Nanobody variants against a bacterial thiamine-binding protein domain-containing protein

The target is a bacterial thiamine-binding protein domain-containing protein: MNCALALQTLPRVESDEEVVRIVDEVIAYIDSTGLEYYVGPFETTVEGDLEQIMEIIKFSQLKAIEAGAPSVSSYIKLVYSPEKHILTTDEKISKYHK

The starting nanobody, numbered sequentially like the target, is: QVQLVESGGGLVQPGGSLRLSCAASGFTFEDYAMTWVRQAPGKGPEWIATIWTDGSAMYADSTKGRFTISRDNAKNTLYLQMTSLKPEDTALYYCARVFKGVYYFDDKEYRGPGTQVTVSS

Backbone model:
Amino acid sequence: MNCALALQTLPRVESDEEVVRIVDEVIAYIDSTGLEYYVGPFETTVEGDLEQIMEIIKFSQLKAIEAGAPSVSSYIKLVYSPEKHILTTDEKISKYHK
Amino acid sequence: QVQLVESGGGLVQPGGSLRLSCAASGFTFEDYAMTWVRQAPGKGPEWIATIWTDGSAMYADSTKGRFTISRDNAKNTLYLQMTSLKPEDTALYYCARVFKGVYYFDDKEYRGPGTQVTVSS
């Protein structure tokens, strides 16, 4: 894999119980994808390739809305590395020189 | 105790169709979302589709329009109807029970051993 995500989903709903319920449904979606993930105290981290991570971001928003949020905000941290192994200097440099 | 067993895979020509089944036992099937994931040799898992307890479904962009996920709660069975198959669809297809709890990591994955789908002329 060449991408890592930290996602915090903040559904705009009126109660803490509804926040927890909707966030639980987003995490269930993430679990359903089969990618490695970890639920932390503030955010869920997911590892995959770039396309898989973008798909996670997209469907997490859609799932929050479908679960009942009128709108959703998210904090997103992405780490993208075309090289997912320990690289020699030449290998690393060549990826950044088109 | 939880058991998932896939069937229906095989060799098929491009453009063909297959229907995969996943027989579930050892848990209250209707209470869990269920998912299909595939894995080709040397690649990571690829999400296909998820069906939620209310019967609604979500599809990955790569399979939308060609694949249909469904469930029969009376038979404890999950299905994947595949049409317009391409060589790129060649993979081990497995079903999995979606984790229901939100607060704790559960190290246990509840998935089947998978059924091989091979699309080749």

All structures and effects on binding described here are computational predictions, not measurements.

The V98D mutant looks like a large step backward in predicted binding. In the starting design, V98 in CDR3 rests against A28, D31 and S32 on a target helix, whereas the mutant has no reliably modelled complex. Aspartate probably suffers from burying a charge beside the target's acidic D31. Valine stays.

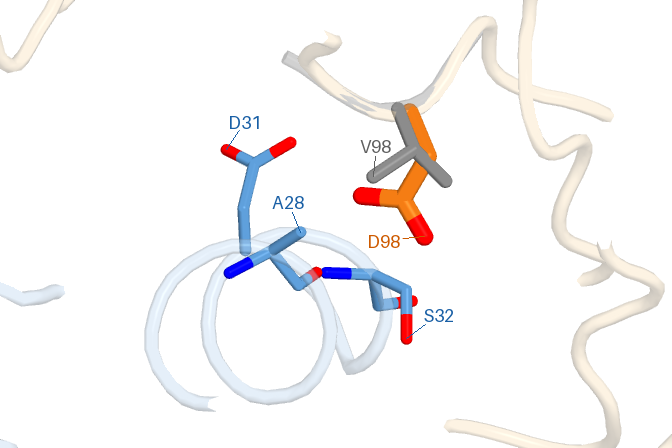
V98D overlaid on the earlier pose, with the old side chain in gray, the new one in orange and target A28, D31 and S32 in blue. Only one of the repeated predictions is pictured each time, with dashes for its possible hydrogen bonds; a bond that most other predictions lack is treated as absent in the text.

With G101P, the binder is predicted to hold the target more tightly. The CDR3 glycine has no consistent partner, while proline sits against target D24. The ring adds contact surface and may also stiffen the loop in a useful shape. This mutant becomes the parent sequence.

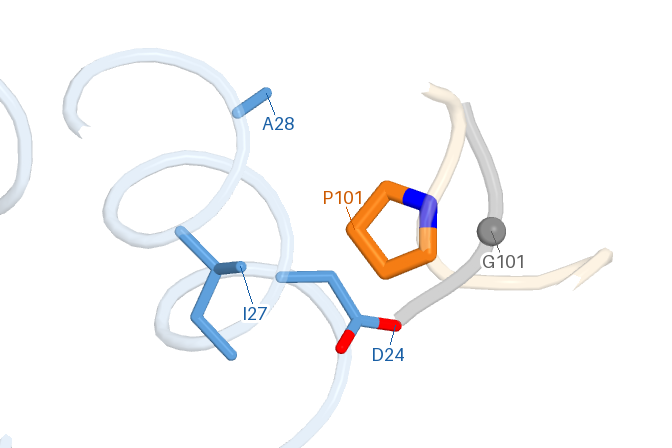
G101P with target D24, I27 and A28.

Relative to the parent sequence, M58F sharply reduces predicted binding. The CDR2 methionine lies against target Y29 and F59, and with phenylalanine the binder cannot be placed with confidence. A rigid ring may not fit where a flexible chain can bend around these aromatics. The swap is dropped.

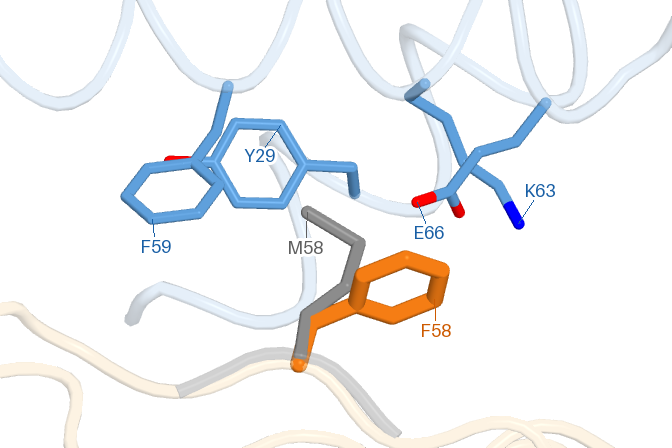
M58F overlaid on the earlier pose, with target Y29, F59, K63 and E66.

The F105R mutant looks like an improvement in the prediction. Neither residue at this CDR3 position touches the target consistently, so the contacts do not explain the gain. Added positive charge might suit an acidic target, but that is conjecture. R105 joins P101 in the parent sequence.

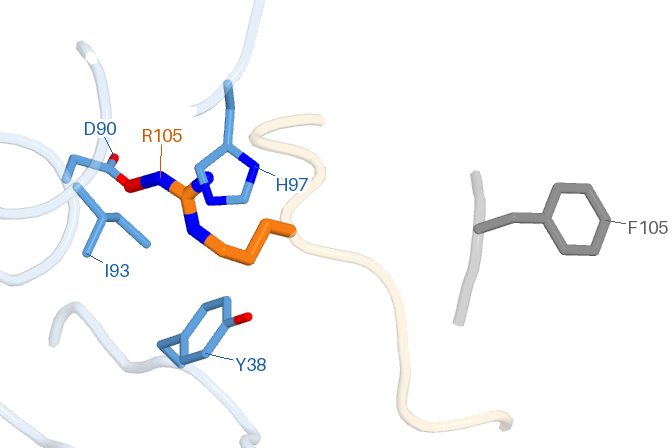
F105R, with the old binder overlaid on the new pose and target Y38, D90, I93 and H97 drawn.

With T50V, the binder is expected to bind about as before. The CDR2 threonine touches target S32 and hydrogen-bonds to it, while the similarly shaped valine keeps the contact without the bond. The hydroxyl therefore seems dispensable here. The parent sequence keeps T50.

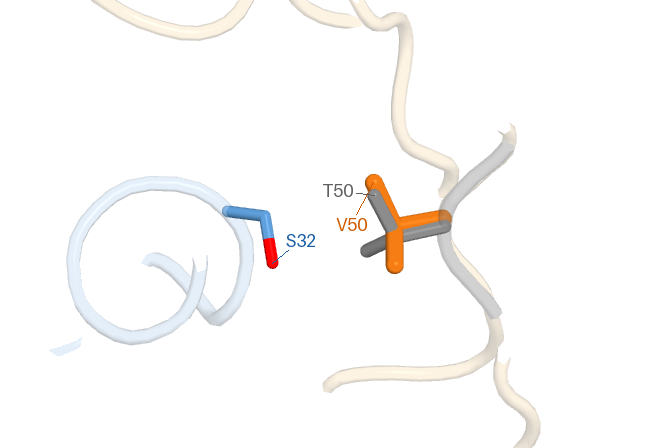
T50V with target S32.

What W52E does to predicted binding is cut it severely. The CDR2 tryptophan spans target A28, Y29 and K63, and no dependable pose emerges with glutamate. Any attraction to the target's lysine apparently cannot replace the broad nonpolar face of the indole. W52 stays.

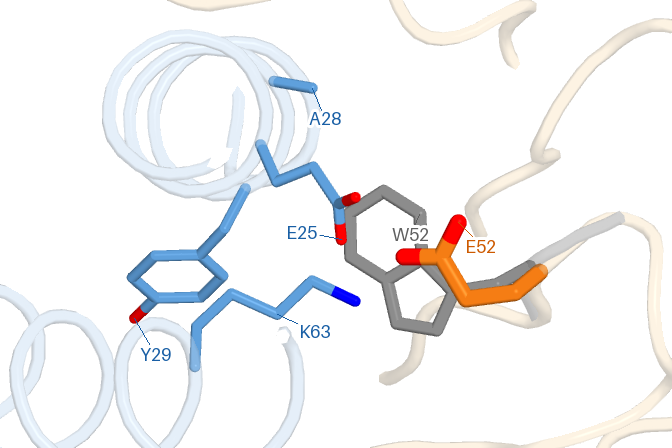
W52E overlaid on the earlier pose, with target E25, A28, Y29 and K63.

The M58D mutant comes out as a major setback in the modelling. Methionine's contact with target Y29 and F59 gives way to an uncertain docking. Aspartate is short and costly to strip of water, which probably makes it a poor partner for this aromatic patch. It is not kept.

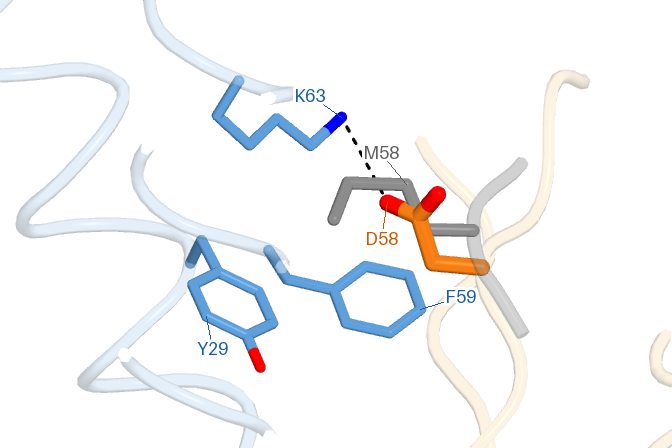
M58D with target Y29, F59 and K63.

With R97Y, the binder is predicted to bind far more weakly. Arginine and tyrosine alike only graze target D31 from CDR3, but the pose shifts. Binder D61 loses its backbone hydrogen bond to target E55, and their negative charges move apart. R97 may act indirectly by supporting the loop and the binder's orientation, and it is retained.

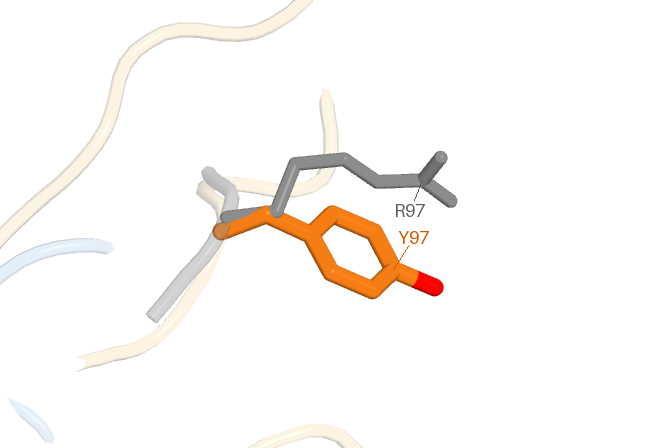
R97Y, with no target residue near enough to draw.

Against the parent sequence, M58L greatly lowers computed binding. Leucine is a conservative replacement, yet it yields no trustworthy complex where methionine meets target Y29 and F59. Together with the phenylalanine and aspartate results, this suggests that the site needs a slender, unbranched chain as well as hydrophobicity. Methionine remains.

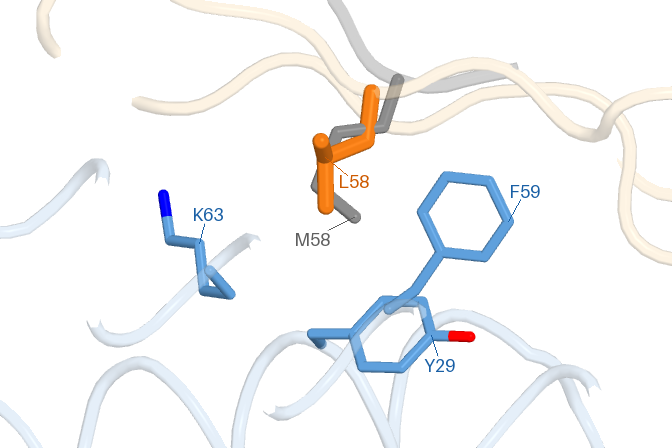
M58L with target Y29, F59 and K63.

The F99H mutant looks like a step forward for predicted binding. The CDR3 phenylalanine leans on target D31 and hydrogen-bonds to it through the backbone. Histidine preserves that arrangement and adds a side-chain hydrogen bond to the same aspartate, the likely source of the gain. H99 enters the parent sequence.

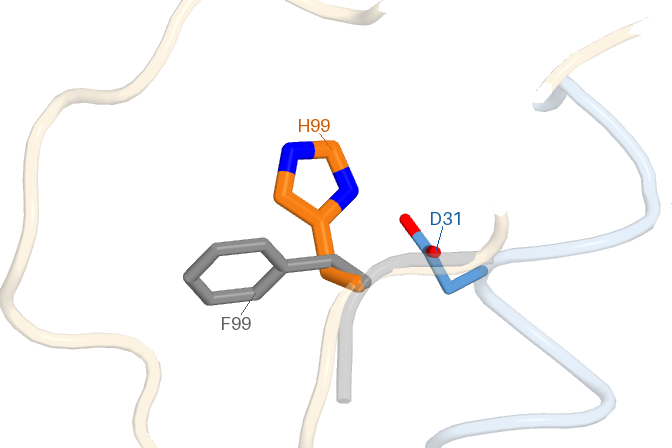
F99H with target D31.

With T50H, the binder is expected to grip the target much less well. Threonine fits against target S32, but histidine leaves the complex without a convincing pose. Since valine gives up the hydrogen bond at no evident cost, the ring's bulk is the more plausible problem. T50 stays.

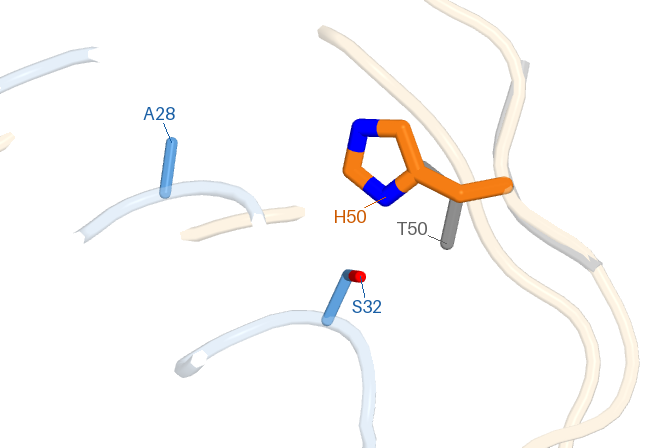
T50H overlaid on the earlier pose, with target A28 and S32.

What Y59F does to predicted binding is essentially nothing. The binder's Y59, in CDR2, only brushes the target's F59, and phenylalanine does the same. The hydroxyl seems to contribute little at this edge of the interface, and the swap is not carried forward.

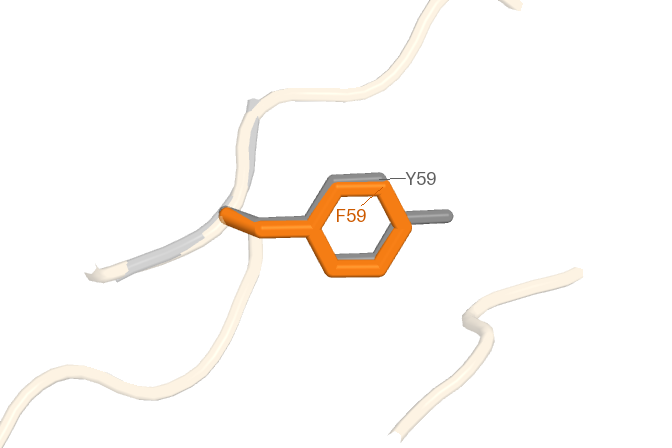
Y59F, with no target residue within drawing distance.

The V98G mutant, honestly, looks like a long step backward in the prediction. Removing the side chain that covers target A28, D31 and S32 leaves no secure binding pose. Glycine adds no charge, so lost packing or a looser CDR3 is the likely cause. The parent sequence is unchanged.

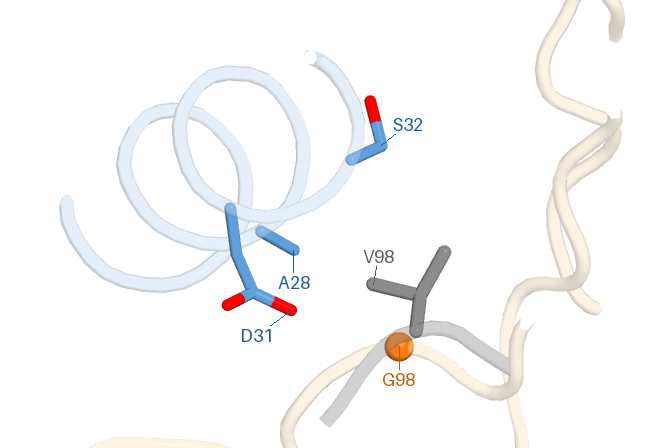
V98G with target A28, D31 and S32.

With Y103L, modelled binding stays much as it was. Neither tyrosine nor leucine makes lasting contact with the target from this CDR3 position, which fits the neutral result. Y103 is left in place.

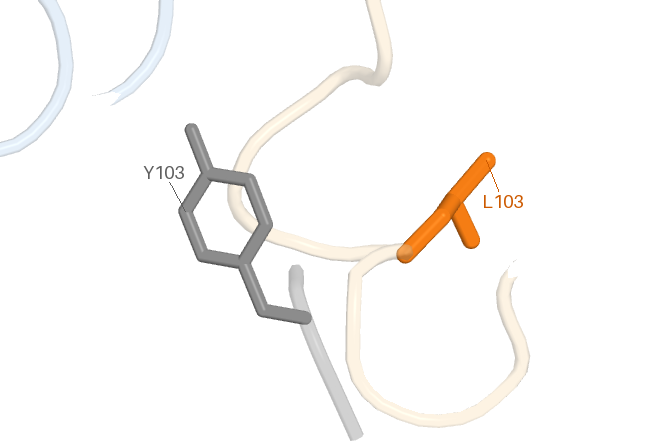
Y103L, with the old binder overlaid on the new pose and no target residue close enough to draw.

Compared with the parent sequence, V98R reduces predicted binding drastically. Arginine could in principle pair with target D31, but no credible complex replaces valine's fit against target A28, D31 and S32. Both charges fare badly here, suggesting that the spot calls for compact nonpolar packing. The swap is set aside.

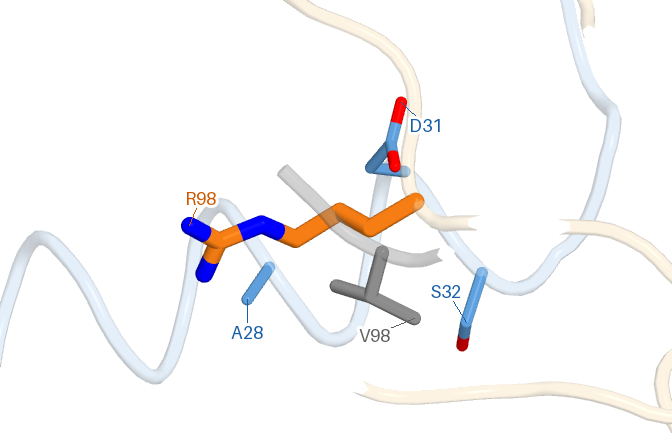
V98R with target A28, D31 and S32.

The V98W mutant looks like a heavy loss in computed binding. Tryptophan offers more nonpolar surface than valine presents to target A28, D31 and S32, yet the binder's placement becomes unreliable. It is probably too large for the space against the helix, just as glycine seems too small. V98 is kept.

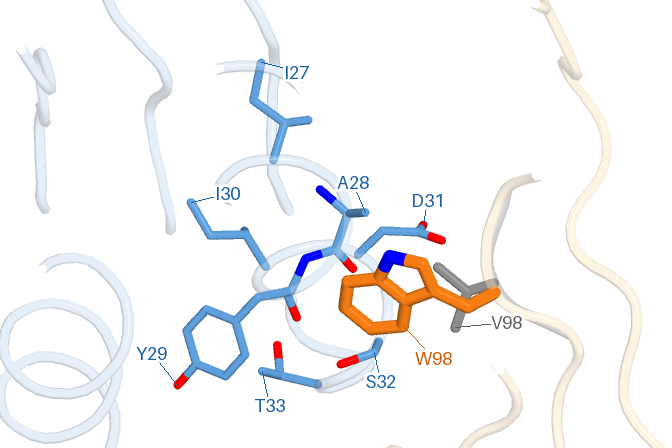
V98W overlaid on the earlier pose, with target I27, A28, Y29, I30, D31, S32 and T33.

With T35V, the binder is predicted to hold the target far less tightly. The CDR1 threonine hydrogen-bonds to the backbone of target S32, whereas valine only rests against that residue. Elsewhere, the charge of binder D61 no longer lies close to target E55. The missing hydroxyl is the likelier cause, perhaps because it leaves a backbone group covered but unpaired. The same swap is neutral at binder position 50, so hydrogen bonds to one target residue can apparently differ greatly in value. T35 stays.

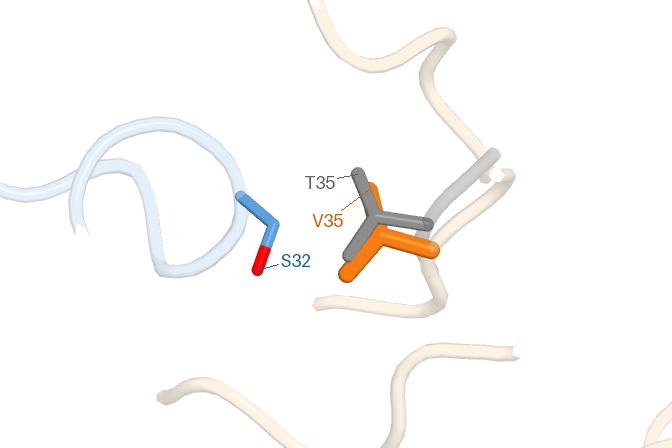
T35V with target S32.

The best design overall is F99H+G101P+F105R, with a confidently modelled interface and far better predicted binding than the start: QVQLVESGGGLVQPGGSLRLSCAASGFTFEDYAMTWVRQAPGKGPEWIATIWTDGSAMYADSTKGRFTISRDNAKNTLYLQMTSLKPEDTALYYCARVHKPVYYRDDKEYRGPGTQVTVSS

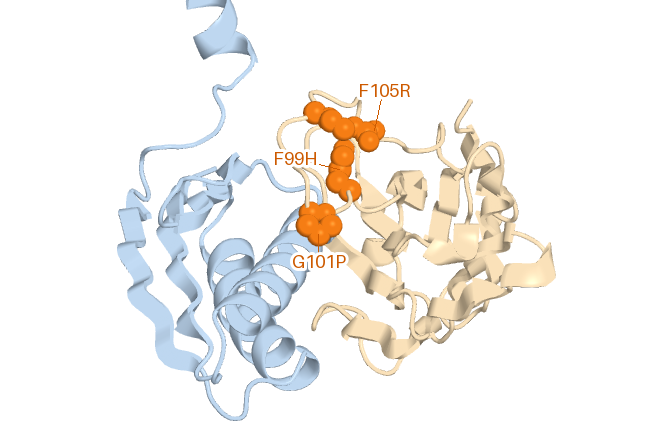
The whole final complex, with the target in pale blue, the binder in pale orange and the side chains of F99H+G101P+F105R as orange spheres.

The predictions favor a binder that fits closely along the target helix from D24 to T33. Around target A28, D31 and S32, they prefer a compact valine at binder position 98, a threonine hydroxyl at 35, and a small side chain at 50, either threonine or valine. They also reward histidine at 99, which hydrogen-bonds to target D31, and proline at 101 against target D24.

The patch around target Y29, F59 and K63 favors nonpolar cover, with a broad tryptophan at binder position 52 and a flexible methionine at 58. The binder's framework also takes part: W47 lies over target Y29, T33, E55 and F59, the P45 backbone bonds to target Q52, and D61 forms a salt bridge with target K58, though no mutant tests these. Arginine is preferred at binder positions 97 and 105 despite little or no direct contact, while 59 and 103 tolerate the swaps tried.

The changes to avoid, by these predictions, are acidic residues at binder positions 52 and 58, branched or aromatic replacements for M58, a bulky ring at 50, tyrosine at 97, loss of the hydroxyl at 35, and a charge or a large change of size at 98.